# Fitting an antibody to a tryptophan-bearing loop of eL22

A tryptophan in a loop, with an aspartate beside it, is the landmark of this site on fungal large ribosomal subunit protein eL22. The binder is an antibody Fv, made of heavy-chain and light-chain variable domains.

Target sequence: MAIIKPAPIPSRKFVIDCTKPVNDGVFDVALFEKFLHDRIKVHGKTGNLDHIVNVSRSGAVVTISVQNIEFSKRYLKYLSKKFLKKNSLKDWLRVVSLDKATYQLRYYNINADAAEESSDEE

Starting design: VH: QVQLQQSGPRLVRPSQTLSLTCAISGDSISRRGVRWNWIRQSPSRGLEWLGYTHYSSGWGNDYAVSVKSRITVNPDTSRNQFTLQLNSVTPEDTALYYCARLTLEQLLQYWGQGTLVTVSS VL: QSALTQPASVSGSPGQSITISCTGTSSDFGNYGLMSWYQQHPDKAPKVLLYYVSKRPSGVSSRFSGSKSGNTASLTISGLQAEDQADYHCSSLVNYKYIVFGGGTKLTVL

Predicted complex (target, then binder):
Amino acid sequence: MAIIKPAPIPSRKFVIDCTKPVNDGVFDVALFEKFLHDRIKVHGKTGNLDHIVNVSRSGAVVTISVQNIEFSKRYLKYLSKKFLKKNSLKDWLRVVSLDKATYQLRYYNINADAAEESSDEE
Amino acid sequence: QVQLQQSGPRLVRPSQTLSLTCAISGDSISRRGVRWNWIRQSPSRGLEWLGYTHYSSGWGNDYAVSVKSRITVNPDTSRNQFTLQLNSVTPEDTALYYCARLTLEQLLQYWGQGTLVTVSS
Amino acid sequence: QSALTQPASVSGSPGQSITISCTGTSSDFGNYGLMSWYQQHPDKAPKVLLYYVSKRPSGVSSRFSGSKSGNTASLTISGLQAEDQADYHCSSLVNYKYIVFGGGTKLTVL
Repeated sequence: MAIIKPAPIPSRKFVIDCTKPVNDGVFDVALFEKFLHDRIKVHGKTGNLDHIVNVSRSGAVVTISVQNIEFSKRYLKYLSKKFLKKNSLKDWLRVVSLDKATYQLRYYNINADAAEESSDEE
Repeated sequence: QVQLQQSGPRLVRPSQTLSLTCAISGDSISRRGVRWNWIRQSPSRGLEWLGYTHYSSGWGNDYAVSVKSRITVNPDTSRNQFTLQLNSVTPEDTALYYCARLTLEQLLQYWGQGTLVTVSS
Repeated sequence: QSALTQPASVSGSPGQSITISCTGTSSDFGNYGLMSWYQQHPDKAPKVLLYYVSKRPSGVSSRFSGSKSGNTASLTISGLQAEDQADYHCSSLVNYKYIVFGGGTKLTVL
């Protein structure tokens, strides 16, 4: 009699690179790290990551390590935008995807010659 | 390249509305990440920020508490300019008025030429 | 909301160094305060001299330097020259929304 087990959920690591605004002194990465720790939901609950999710920081780079749970990169974009709004940075900074595991905080383009449209991306 | 050109009357009677215009060249008033400010200067108060308009997921404003009940800053996208309206002026509103562009990376790098507005009877 | 405090005037002779202070509250310079300095010659609009406390825009002389300690920012002008005679304004962008200015400092070059 065969026992069918669900496939294990692979461990995932995501990075949010806050280097530019941190180095300019306009972004509090420690406050952002704490916000992510407090707001990421595990089993529908916030505030307790149960070693399933680890939020850590090295300099201006925040790393989110996840195991044994479905966890989307897009959820981190959503939370990052929420932090920007809460801290009055929504109109100054955008969350840009660099690759399938990495977001970067960037300023909006302020080049006087070219004003083009950046829309929020989910 | 960015230039801010101001216009408007230089004399306003008490209790009337002060209206000034700032025309933008070399940039777009609807550019995101930019705030279009009015700032005034007087000998007794120095430089005083009044407020701004900006475009994000719509047009928005913030105003200094000292003038919030009397001020409106409006964009005009068709003419690429923005206006200051300050209602119910008194002689204490006599000042040199500037428009200025604010960005987080350059702060107030670009200013208009200034308009001295006198409020008297 | 609150104005930043600057000395009303300072003076120095050509070649000397001078420092202009700018003092605010913790809310003016805390986690969300962004500090800058502006030079203003008579009948001209202010010109940004330093931003982010100490960063110089392109074209601004290295004789201008800035620092901050606690709630006090400082502008230092070394090798003072006649053209440095102007008004100097400190400013902070508070909570990424509100701009506050100091009362201004008139620099006289003797």

That tryptophan is the target's Trp92. Numbering runs sequentially along each chain, and residues without a chain label belong to the target. All structures and binding outcomes here come from computational prediction, not measurement. Each trial is compared with the baseline, the best design so far.

## 1. Heavy-chain Leu104→Phe

Heavy-chain Leu104→Phe scores below the baseline and is dropped. The leucine, in CDR-H3, rests against Val26, Trp92 and Tyr107. Phenylalanine reaches the same residues, and light-chain Tyr96 gains packing with Trp92. The ring may fit this hydrophobic patch less comfortably, but the contacts do not explain the loss.

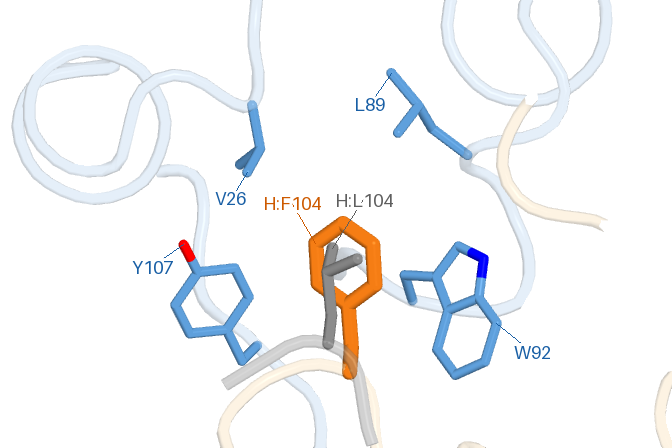
Heavy-chain Leu104→Phe, with the old side chain gray, the new one orange, and target Val26, Leu89, Trp92 and Tyr107 blue. Each close-up shows one of several predicted models, with close polar atoms joined by dashes; some don't hold up in repeat predictions, and the text doesn't count them.

## 2. Heavy-chain Gly33→Ala

Heavy-chain Gly33→Ala is predicted to be very harmful, so glycine stays. This CDR-H1 residue only grazes Asp91, Trp92, Tyr108 and Ile110, yet the alanine variant cannot be placed reliably on the target. Perhaps there is no room for a methyl group, or the loop needs a backbone shape that glycine adopts more easily.

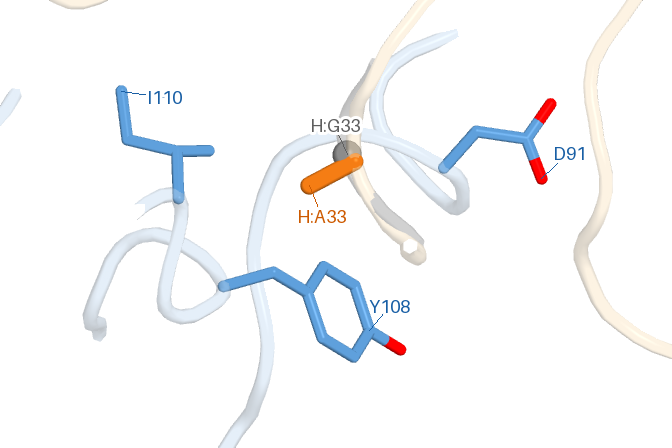
Heavy-chain Gly33→Ala, laid onto the baseline pose beside target Asp91, Tyr108 and Ile110.

## 3. Heavy-chain Gln106→Glu

Heavy-chain Gln106→Glu scores about level with the baseline and is not kept. The CDR-H3 glutamine brushes Ile110, whereas glutamate finds no lasting partner. Heavy-chain Arg31 and Glu105 gain hydrogen bonds to Asn109, but heavy-chain Arg31 leaves Ile110 and heavy-chain His54 loses its hydrogen bond to Asp91. These changes may cancel.

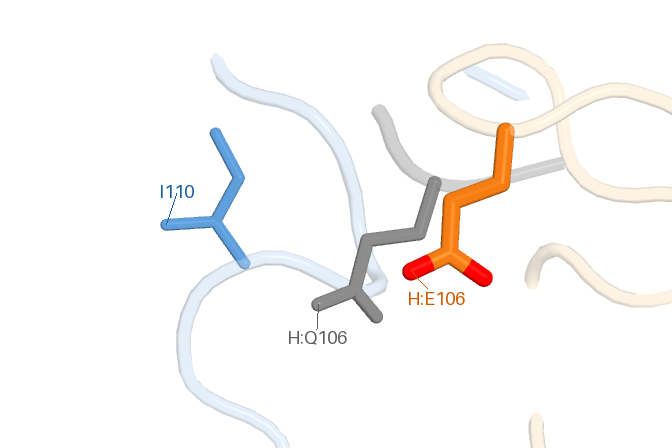
Heavy-chain Gln106→Glu with target Ile110.

## 4. Heavy-chain Ser56→Gly + light-chain Tyr96→Leu

Heavy-chain Ser56→Gly + light-chain Tyr96→Leu is computed to be roughly neutral, and the baseline stands. In CDR-H2, glycine gives up serine's hydrogen bond to Asp91. In CDR-L3, tyrosine lies against Val26, Ser88 and Leu89, hydrogen-bonds to the Val26 backbone, and uses its own backbone to bond with Trp92. Leucine keeps only the Leu89 contact, and the antibody shifts. The contacts leave unclear why these losses cost so little.

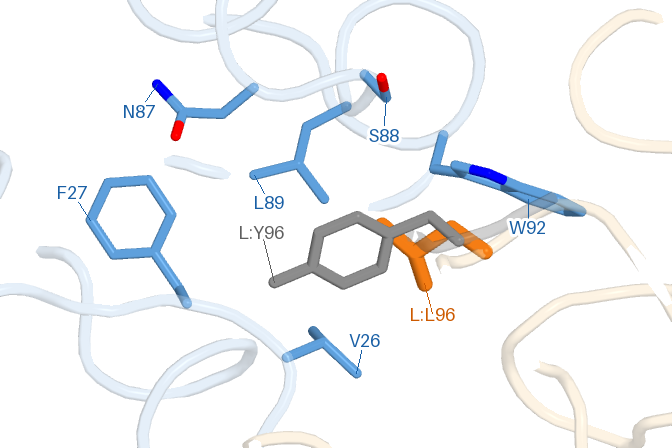
Light-chain Tyr96→Leu among target Val26, Ser88, Leu89 and Trp92.

## 5. Heavy-chain Leu102→Lys

Heavy-chain Leu102→Lys is predicted to be harmless but no help, and is set aside. The CDR-H3 leucine touches Trp92, while lysine makes no consistent contact. Light-chain Tyr96 gains packing with Trp92, possibly compensating, although heavy-chain Glu105 comes near the similarly charged Asp24.

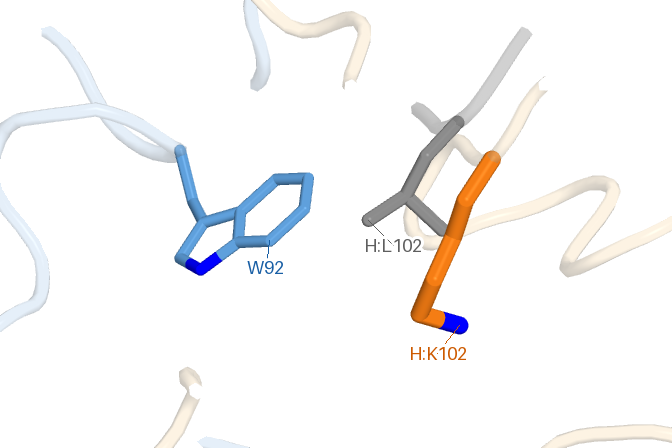
Heavy-chain Leu102→Lys with target Trp92.

## 6. Heavy-chain Arg32→Gly + Leu104→Val

Heavy-chain Arg32→Gly + Leu104→Val is computed to be unfavorable and is discarded. In the baseline, the CDR-H1 arginine lies against Tyr108 and hydrogen-bonds to it, while the leucine meets Val26, Trp92 and Tyr107. The variant's placement is uncertain. Shorter side chains could surrender contact at either spot, but neither swap can be blamed alone.

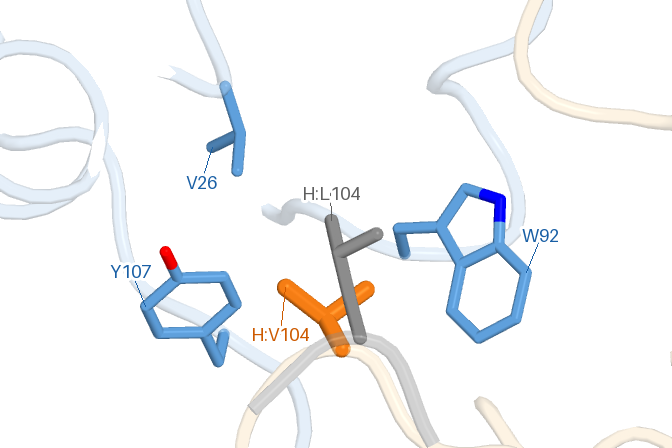
Heavy-chain Leu104→Val, overlaid on the baseline pose with target Val26, Trp92 and Tyr107.

## 7. Heavy-chain Gly26→Phe

With heavy-chain Gly26→Phe, the design scores about the same, and the baseline is unchanged. Neither residue at this CDR-H1 position steadily engages the target, which probably explains why adding a ring matters so little.

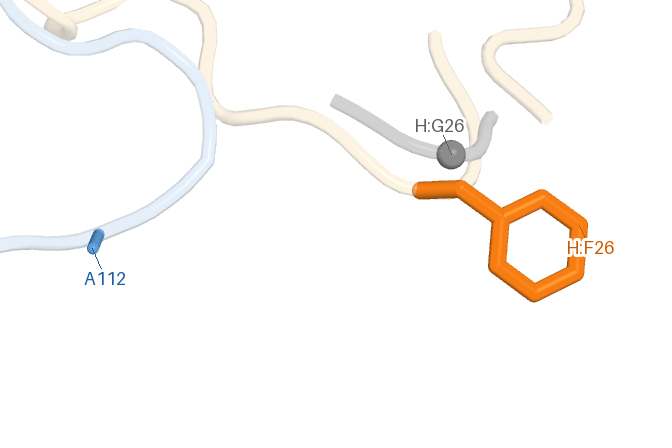
Heavy-chain Gly26→Phe with target Ala112.

## 8. Heavy-chain Arg101→Gln + Gln106→Tyr

Heavy-chain Arg101→Gln + Gln106→Tyr scores far below the baseline and is dropped. Both original residues merely skim Ile110, and the variant yields no dependable pose. Removing a charge or adding a ring might disturb the shape of CDR-H3, but such faint contacts cannot settle the cause.

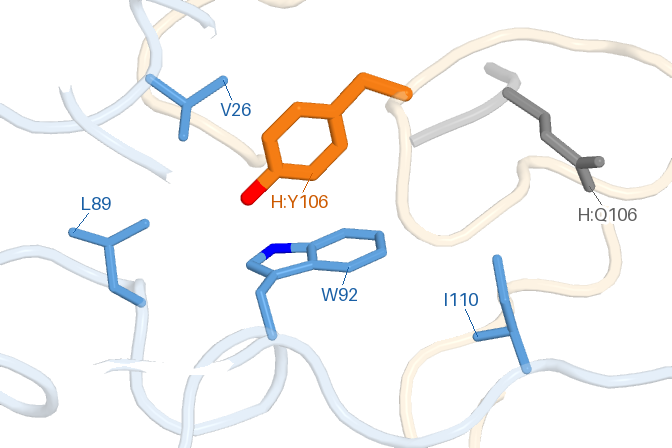
Heavy-chain Gln106→Tyr, superimposed on the baseline pose with target Val26, Leu89, Trp92 and Ile110.

## 9. Heavy-chain Gly33→Arg + His54→Tyr

Heavy-chain Gly33→Arg + His54→Tyr is computed to be strongly unfavorable, and neither swap is kept. The glycine sits close to Asp91 and Trp92, and the CDR-H2 histidine touches and hydrogen-bonds to Asp91. No trustworthy arrangement emerges for the variant. Given trial 2, losing glycine may be enough to explain this, leaving tyrosine's effect unknown.

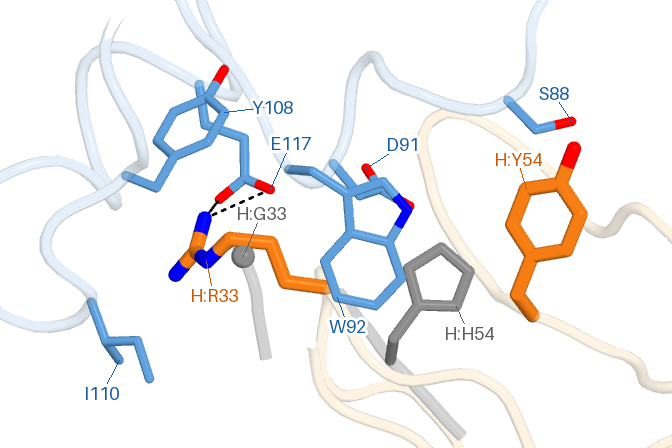
Heavy-chain Gly33→Arg + His54→Tyr with target Asp91, Trp92, Tyr108 and Ile110.

## 10. Heavy-chain Arg32→Tyr

Heavy-chain Arg32→Tyr is predicted to be harmful, so arginine remains. Tyrosine still lies against Tyr108 and also reaches Glu117, while light-chain Tyr96 gains packing with Trp92. However, arginine's hydrogen bond to Tyr108 disappears. That loss, or the loss of positive charge near the target's acidic tail, may outweigh the gains.

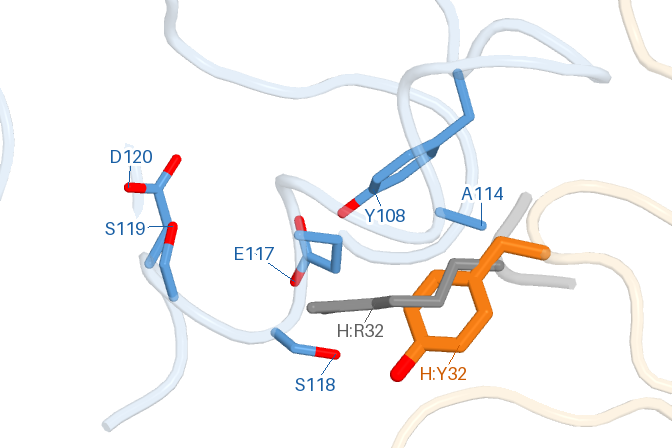
Heavy-chain Arg32→Tyr with target Tyr108, Ala114, Glu117 and Asp120.

## 11. Heavy-chain Arg35→His + light-chain Tyr96→Phe

Heavy-chain Arg35→His + light-chain Tyr96→Phe scores above the baseline, and both swaps carry forward. In CDR-H1, histidine replaces arginine's salt bridge to Asp91 with a hydrogen bond and stays against Trp92. Phenylalanine, lacking the hydroxyl, loses the bond to the Val26 backbone, but keeps tyrosine's other contacts and adds packing with Trp92.

Elsewhere, heavy-chain Ser56 loses its bond to Asp91, and light-chain Lys55 no longer sits near the positive Lys20. A snugger fit around Trp92 could explain the gain, though the credit cannot be divided between the swaps.

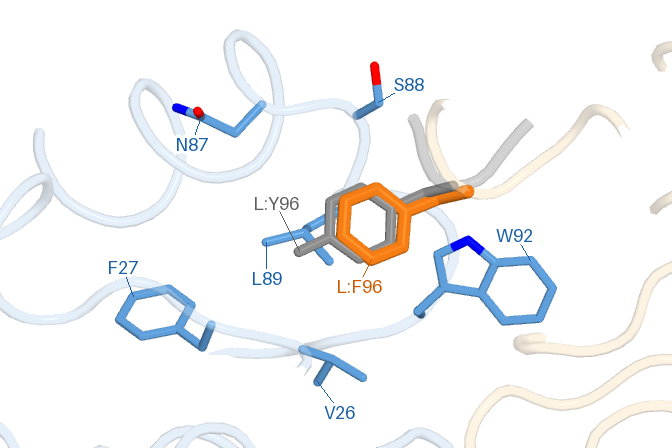
Light-chain Tyr96→Phe among target Val26, Ser88, Leu89 and Trp92.

## 12. Light-chain Gly33→Asn

Light-chain Gly33→Asn is predicted to be helpful and joins the baseline. The CDR-L1 glycine hardly reaches Gly25, whereas asparagine settles against it and forms a backbone-to-backbone hydrogen bond. The side chain may help hold the loop where the backbones can pair. This apparently outweighs a lost salt bridge between light-chain Lys55 and Asp24.

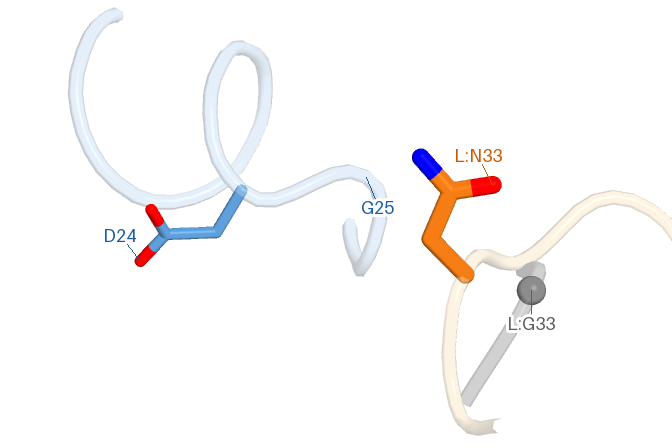
Light-chain Gly33→Asn with target Asp24 and Gly25.

## 13. Heavy-chain Glu105→Gln

Heavy-chain Glu105→Gln is computed to be favorable and is retained. The CDR-H3 glutamate rests on Tyr107. Glutamine keeps that contact, adds Ile110 and hydrogen-bonds to the Tyr108 backbone, while heavy-chain Thr103 and Gln106 also close in on Ile110. An amide can donate a hydrogen bond to a backbone carbonyl, which a carboxylate cannot, and this plausibly underlies the improvement.

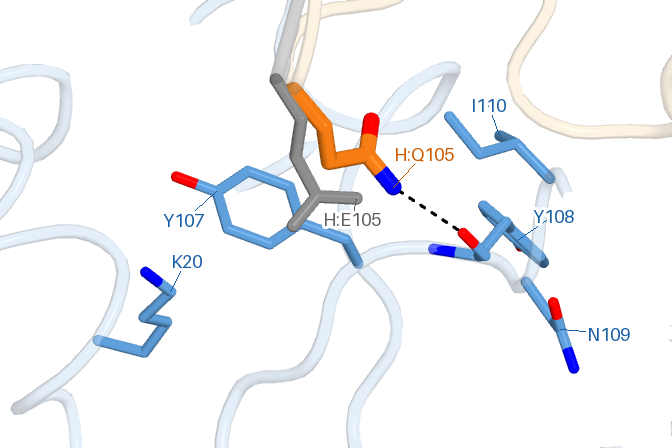
Heavy-chain Glu105→Gln with target Tyr107, Tyr108, Asn109 and Ile110.

## 14. Heavy-chain His35→Arg + light-chain Asn33→Gly

Heavy-chain His35→Arg + light-chain Asn33→Gly scores below the baseline and is not adopted. Arginine restores the salt bridge to Asp91 and still meets Trp92, but glycine lets go of Gly25. The antibody shifts, heavy-chain His54 loses its bond to Asp91, and light-chain Lys55 moves away from Lys20. Trial 12 suggests that losing asparagine contributes, so this pair does not establish histidine's separate worth.

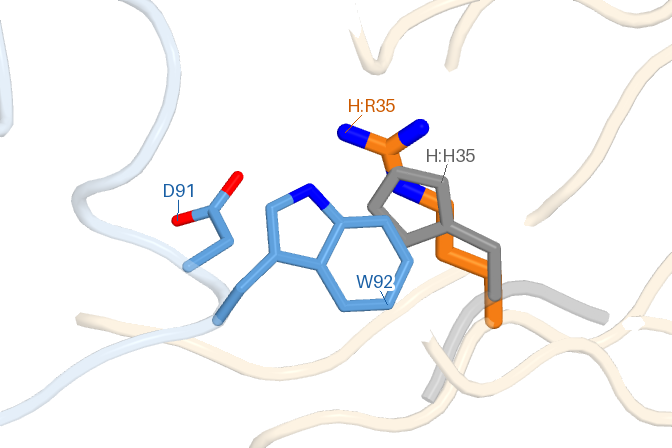
Heavy-chain His35→Arg with target Asp91 and Trp92.

## What this target wants

The best design combines heavy-chain Arg35→His + Glu105→Gln with light-chain Gly33→Asn + Tyr96→Phe. It scores far above the start, and its interface is predicted with confidence.

Final design: VH: QVQLQQSGPRLVRPSQTLSLTCAISGDSISRRGVHWNWIRQSPSRGLEWLGYTHYSSGWGNDYAVSVKSRITVNPDTSRNQFTLQLNSVTPEDTALYYCARLTLQQLLQYWGQGTLVTVSS VL: QSALTQPASVSGSPGQSITISCTGTSSDFGNYNLMSWYQQHPDKAPKVLLYYVSKRPSGVSSRFSGSKSGNTASLTISGLQAEDQADYHCSSLVNFKYIVFGGGTKLTVL

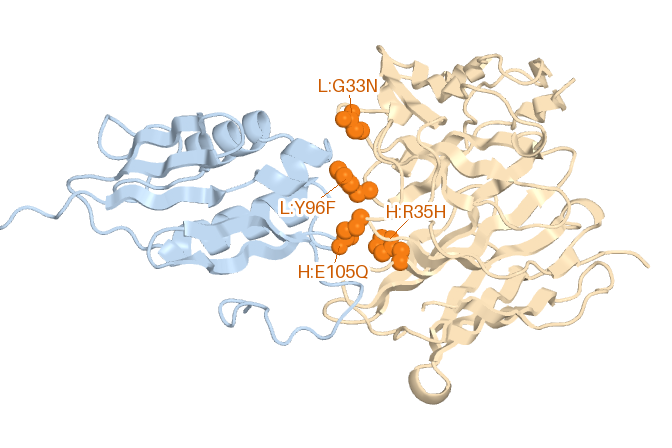
The final complex, with the target pale blue, the binder pale orange, and side chains that differ from the start as orange spheres.

The predictions favor hydrophobic side chains around Trp92 and Val26, with leucine preferred over phenylalanine at heavy-chain 104. They favor light-chain Phe96 together with heavy-chain His35, which joins heavy-chain His54 in hydrogen-bonding to Asp91. They also reward bonds to the target's backbone, from light-chain Asn33 to Gly25 and from the neutral heavy-chain Gln105 to Tyr108. Beside Tyr108, heavy-chain 32 does better as arginine than as tyrosine, although only its packing persists in the final design.

Above all, the predictions argue against adding a side chain at heavy-chain Gly33 and against the heavy-chain Arg101→Gln + Gln106→Tyr pair, even though these positions scarcely touch the target in the starting design.